Scientist: The target is hemerythrin from Burkholderiales: MSAEHVDELAWNDNLLLGYEPMDAVHREFVAQIASLSQCAEEDLADGLARLHEHLKEHFDAEDALMVQHDFPPRDCHIDEHAAVLKSARDVLALVQEGDVAIGRDFVAHLADWFPGHTTHLDSALAHWMVKRLHGGKPVVLRRHMSFDHGAAELSA

The starting minibinder is: SLDEILAKSDEALKNGDYDEALKLIEEYYEKAKKGASLRQIVKDQMFRQRALQKFYKELHESGGKSEAIKRYIREARKYLRRATKLS

Structure prediction before any mutation:
Amino acid sequence: MSAEHVDELAWNDNLLLGYEPMDAVHREFVAQIASLSQCAEEDLADGLARLHEHLKEHFDAEDALMVQHDFPPRDCHIDEHAAVLKSARDVLALVQEGDVAIGRDFVAHLADWFPGHTTHLDSALAHWMVKRLHGGKPVVLRRHMSFDHGAAELSA
Amino acid sequence: SLDEILAKSDEALKNGDYDEALKLIEEYYEKAKKGASLRQIVKDQMFRQRALQKFYKELHESGGKSEAIKRYIREARKYLRRATKLS
């Protein structure tokens, strides 16, 4: 069941956060996952290398925002980014040594992981940033993130 | 085998049996640290990353109030940090 949905990660309005810098890099991530899901075996290592570079830029920028703006639940969010980056680097090394299967598994994994990460972690950051940059003007989101208070409790 | 333990933990996660899923991934981690290949470490990490997203979704759906899910999140995060140190 879940594996059948990996090929269905496509951009849709449920992924939209309403904070354009994050939305732009998220659209690129979705495009890269879609491309990797369909790519030939011989293109997998190069595609994963590009994905790793994208993830590093993406997560470094978000981590910097969280630290700079004193985002309260930043520790658990930064931990998630670090773990995904390490996995991306490790998977690339394995694929370069010939382990195509782990590369395919990782792409499917990221497709499964990303909507939850965006909806439940990134949305809280996007809301925080809009408040701090626009005087607290509400962002139109699908299901506001009351969850972010619970995540702050788990940061210790 | 490590593959069998991980497969069972994945099945438990899919079925919403979070206590069993976390018990099995702890067993996987403890056996893996005796000589886990990089492949095994990656599999462990991917599981924990997916588990956390299911837990965050469930916490959101509970309005931030489920103490059971909060516990599951704390457990999954603990192993996320420990497994990154295996490499």

All structures and binding effects here are computed, not measured.

What does p.Tyr56Arg do to the binder?

Colleague: Tyr56, in helix 3, rests against target Leu121. The mutant ranks higher and becomes the parent. Arg56 keeps that contact and adds a salt bridge to target Glu80, so the gain probably comes from pairing opposite charges.

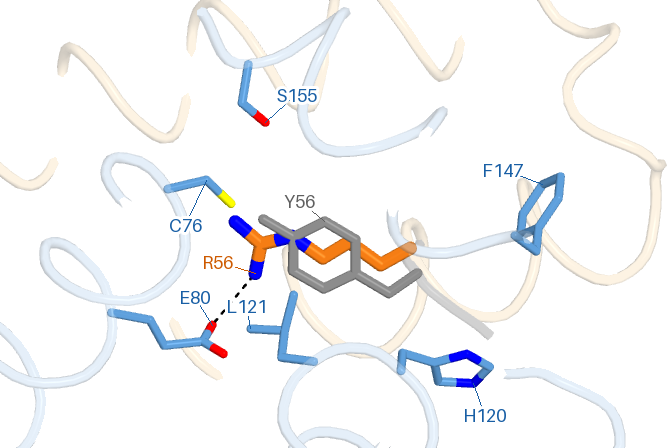
Binder p.Tyr56Arg, with the old side chain gray, the new one orange, and target residues, including Glu80 and Leu121, blue. In every panel, a dashed line is a polar contact in that particular model; a bond that most other predictions lack is treated as absent in the text.

Scientist: And p.Gln49Ser?

Colleague: Gln49, also in helix 3, hydrogen-bonds to the target's Ser87, His109 and Ala83 backbone, and lies against Val84. This mutant ranks far lower. Serine only grazes target His109 and Trp113, and seems too short to span that network.

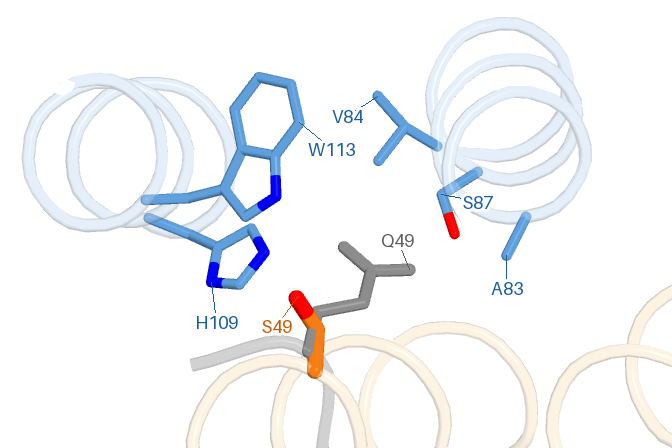
Binder p.Gln49Ser with target Ala83, Ser87 and His109.

Scientist: What about p.Arg56Pro with p.Leu59Phe?

Colleague: Arg56 engages target Glu80 and Leu121, while Leu59, a turn along, has no stable partner. The pair ranks far below the parent. Neither new residue holds a contact. Proline removes the salt bridge and may distort helix 3, though its effect isn't isolated.

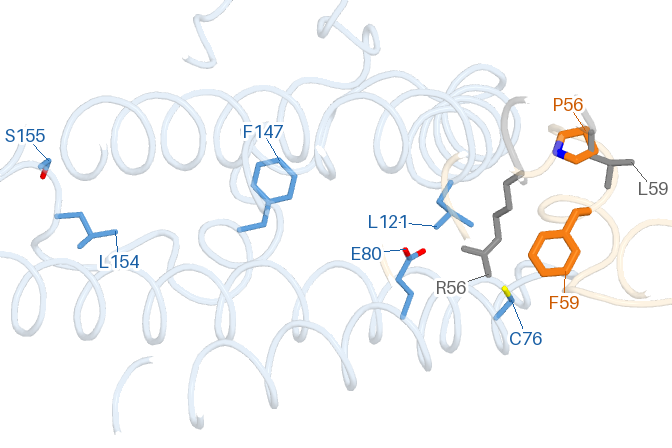
Binder p.Arg56Pro and p.Leu59Phe with target Glu80, Leu121 and Phe147.

Scientist: How do p.Arg39Met and p.Gln49Met fare together?

Colleague: Arg39, early in helix 3, touches target Ile102 and forms a salt bridge with Asp99; Gln49 has its hydrogen-bond network. The mutant ranks far lower, and cannot be placed reliably on the target. Methionine is a poor substitute in either polar interaction, so either loss could be responsible.

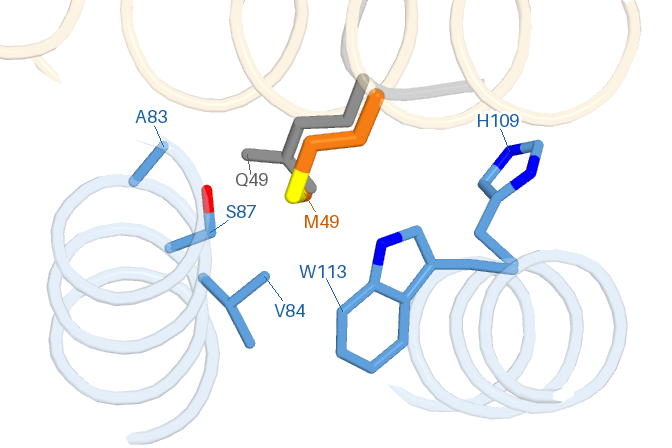
Binder p.Gln49Met with target Ala83, Ser87 and His109.

Scientist: What happens with p.Arg81Asn?

Colleague: Arg81, in helix 4, forms a salt bridge with target Asp79. Asparagine ranks lower. Shorter and uncharged, it makes no lasting contact, apparently giving up the bridge for little in return.

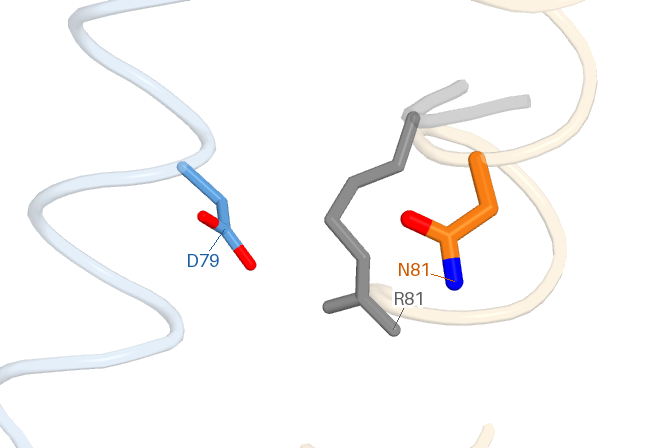
Binder p.Arg81Asn with target Asp79.

Scientist: And p.Arg50Gly plus p.Gln53Leu?

Colleague: In helix 3, Arg50 contacts target His109 and Asp112, and Gln53 meets target Trp113 and Gly116. Together the mutations rank lower. Gly50 loses its partners, Leu53 keeps only Gly116, and the binder shifts, bringing its Asp19 and Glu26 near target Asp75 and Asp79. Lost contacts, charge repulsion and glycine's flexibility may all contribute.

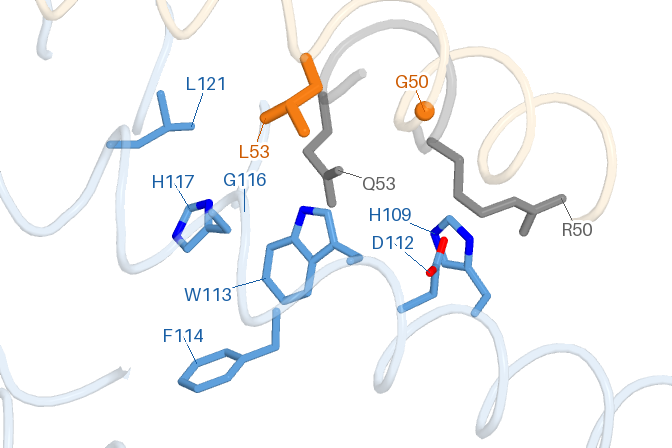
Binder p.Arg50Gly and p.Gln53Leu with target His109, Asp112, Trp113 and Gly116.

Scientist: What of p.Arg74Asn with p.Arg77Phe?

Colleague: In helix 4, Arg74 has no regular partner, while Arg77 touches target Cys76 and pairs with Asp79. The result ranks lower. Asn74 stays unengaged, and Phe77 leans on target Cys76 and Ala156, which probably fails to repay the lost salt bridge.

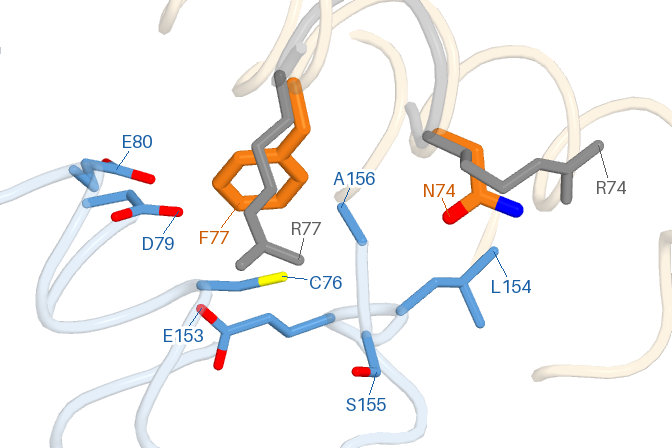
Binder p.Arg74Asn and p.Arg77Phe with target Cys76, Asp79 and Ala156.

Scientist: How about p.Arg39Asn and p.Lys57Arg?

Colleague: Arg39 holds target Asp99 and Ile102; Lys57, farther along helix 3, just brushes target His120. This combination ranks far lower, with no dependable bound arrangement. Losing the Asp99 bridge is a plausible cause, but Arg57 could matter too.

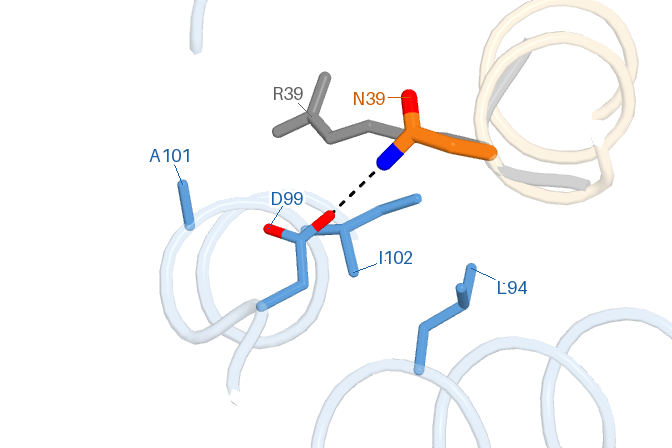
Binder p.Arg39Asn with target Asp99 and Ile102.

Scientist: And p.Arg39Tyr alone?

Colleague: That replaces the same partner of target Asp99 and Ile102, and it ranks far lower. The binder's placement is again uncertain. This isolates position 39, and suggests that aromatic bulk cannot stand in for arginine's charge.

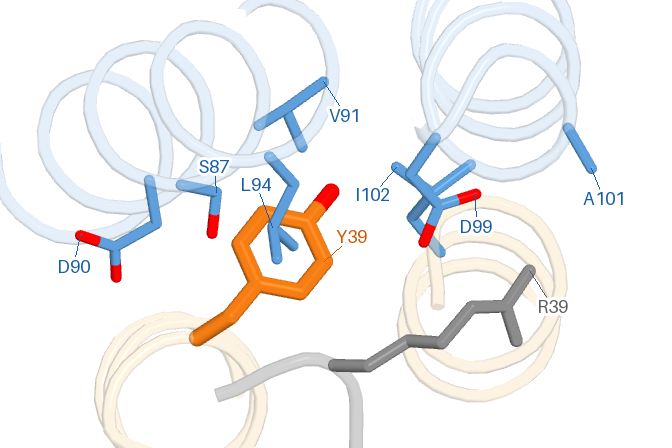
Binder p.Arg39Tyr, laid onto the parent's pose, with target Leu94, Asp99 and Ile102.

Scientist: What does p.His60Ile do?

Colleague: His60, late in helix 3, sits against target His120. The mutant ranks below the parent. Isoleucine touches target Pro73 and Leu121 instead, while binder Gln49 loses its hydrogen bonds to target Ala83 and Ser87. The new packing may come at that network's expense.

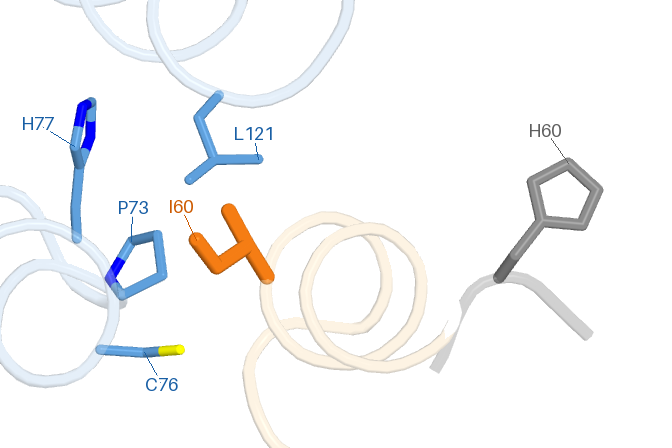
Binder p.His60Ile with target Pro73 and Leu121, the parent laid onto the mutant's pose.

Scientist: And p.Gly63Asn?

Colleague: Gly63 lies in a loop with no persistent target contact. Asparagine there ranks lower. It finds no partner either, and binder His60 loses touch with target His120. Perhaps the loop needs glycine's backbone freedom.

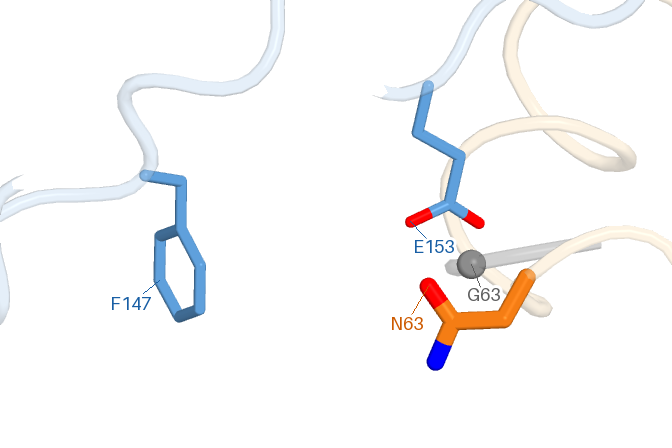
Binder p.Gly63Asn with target Phe147 and Glu153.

Scientist: How does p.Tyr18Phe fare?

Colleague: Tyr18 is in helix 2, off the interface. Removing its hydroxyl gives a lower-ranking mutant. Phe18 also makes no contact, yet the binder shifts: Gln53 and Arg77 lose packing, and its Lys33 nears the like-charged target Lys86. The contacts don't explain why it moves.

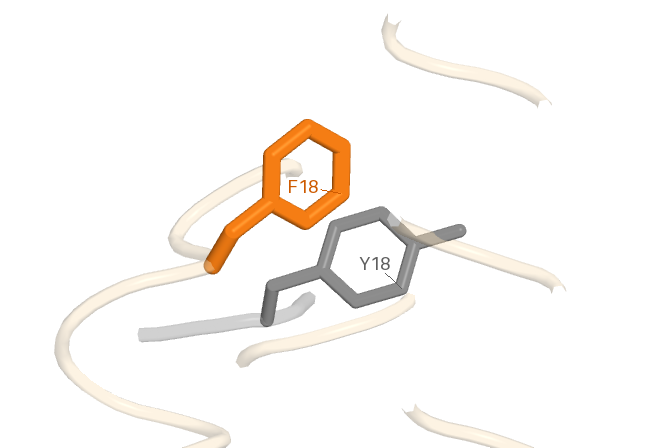
Binder p.Tyr18Phe, the parent laid onto the mutant's pose, with no target residue near enough to draw.

Scientist: What about p.Lys57Glu?

Colleague: Lys57 only skims target His120. Reversing its charge ranks far lower. Glu57 does settle against His120, so contacts alone don't account for the drop. Added negative charge may suit this acidic target face poorly.

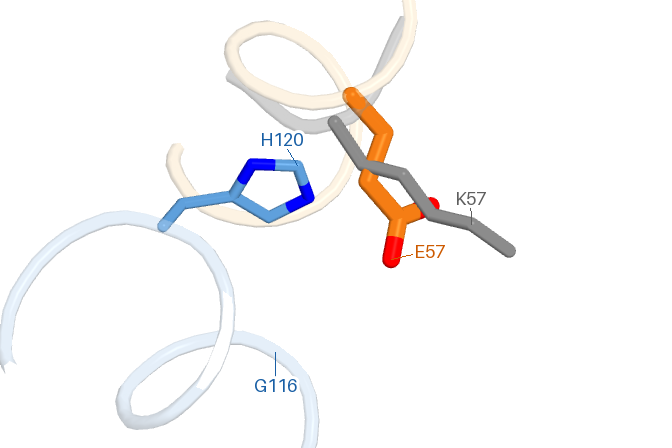
Binder p.Lys57Glu with target Gly116 and His120.

Scientist: And p.Ile73Asn with p.Arg81Leu?

Colleague: In the parent's helix 4, Ile73 has no stable partner and Arg81 pairs with target Asp79. This mutant ranks higher and becomes the parent. Asn73 hydrogen-bonds to the backbone of target Pro72, Asp75 and Cys76, while Leu81 hardly reaches Asp79. The binder shifts, and its Gln45 gains a hydrogen bond to target Ser87. Asparagine's amide can both donate and accept hydrogen bonds, which may outweigh the lost bridge, but neither mutation is tested alone.

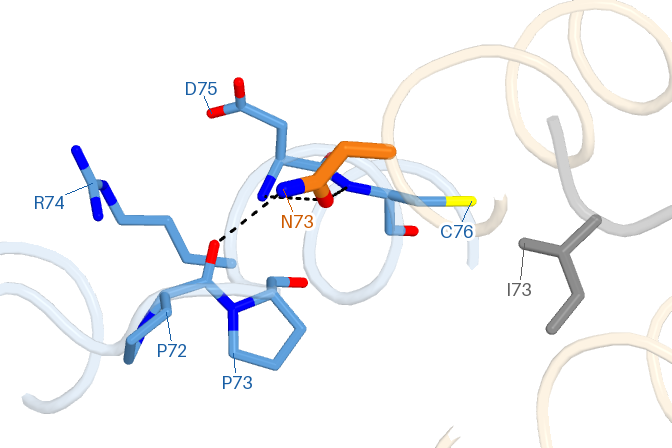
Binder p.Ile73Asn with target Pro72, Asp75 and Cys76, the earlier binder laid onto the mutant's pose.

Scientist: What happens with p.Gln45Arg and p.Leu81Arg?

Colleague: Gln45, in helix 3, has that bond to target Ser87, and Leu81 grazes target Asp79. The pair ranks far lower. Arg45 and Arg81 form salt bridges with target Asp90 and Asp79 respectively, but binder Gln49 loses its hold on target Ala83 and Val84. The new bridges apparently cannot make up for disturbing that fit.

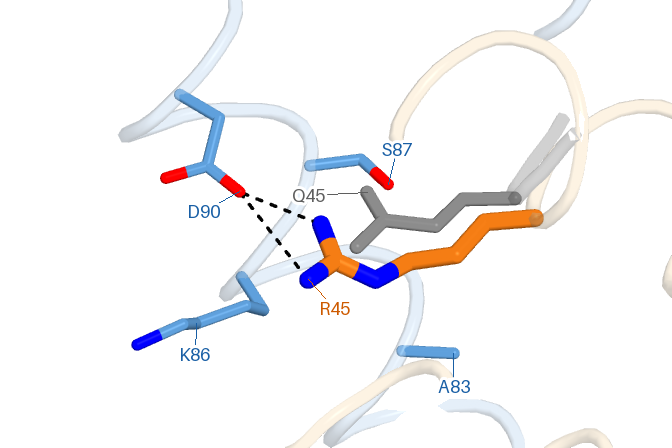
Binder p.Gln45Arg with target Lys86, Ser87 and Asp90.

Scientist: Which design is best overall?

Colleague: The one carrying p.Tyr56Arg, p.Ile73Asn and p.Arg81Leu, which ranks far higher than the start and has a confidently predicted interface: SLDEILAKSDEALKNGDYDEALKLIEEYYEKAKKGASLRQIVKDQMFRQRALQKFRKELHESGGKSEAIKRYNREARKYLLRATKLS

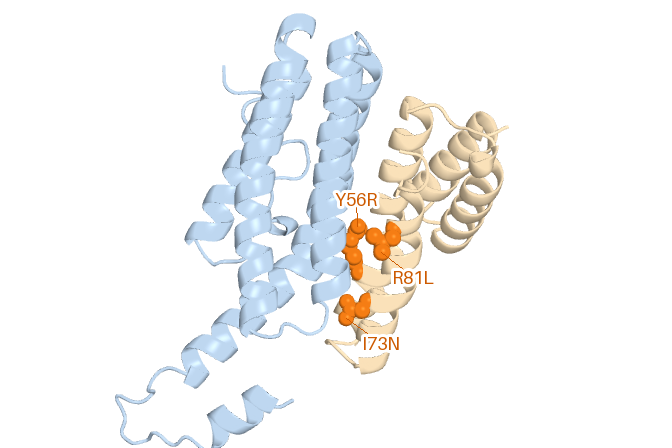
The final complex, with the target pale blue, the binder pale orange and the side chains that differ from the start as orange spheres.

Scientist: So what does this target want from a binder?

Colleague: The predictions favor arginines on helices 3 and 4 facing target acids: Arg39 with Asp99, Arg50 with Asp112, Arg56 with Glu80, and Arg77 with Asp79. They also favor amides: Gln49 reaching target Ala83, Ser87 and His109, and probably Gln45 at target Ser87 and Asn73 along the backbone near target Pro72. Binder Leu38, Val42 and Met46 supply nonpolar packing around target Leu94, Ile102 and Phe106, though no mutant tests them.

The predictions disfavor replacing binder Arg39, shortening Gln49, placing an acid at 57 and, less certainly, putting proline or glycine in helix 3. They also favor keeping Tyr18, His60 and Gly63, and avoiding new contacts that cost Gln49 its own.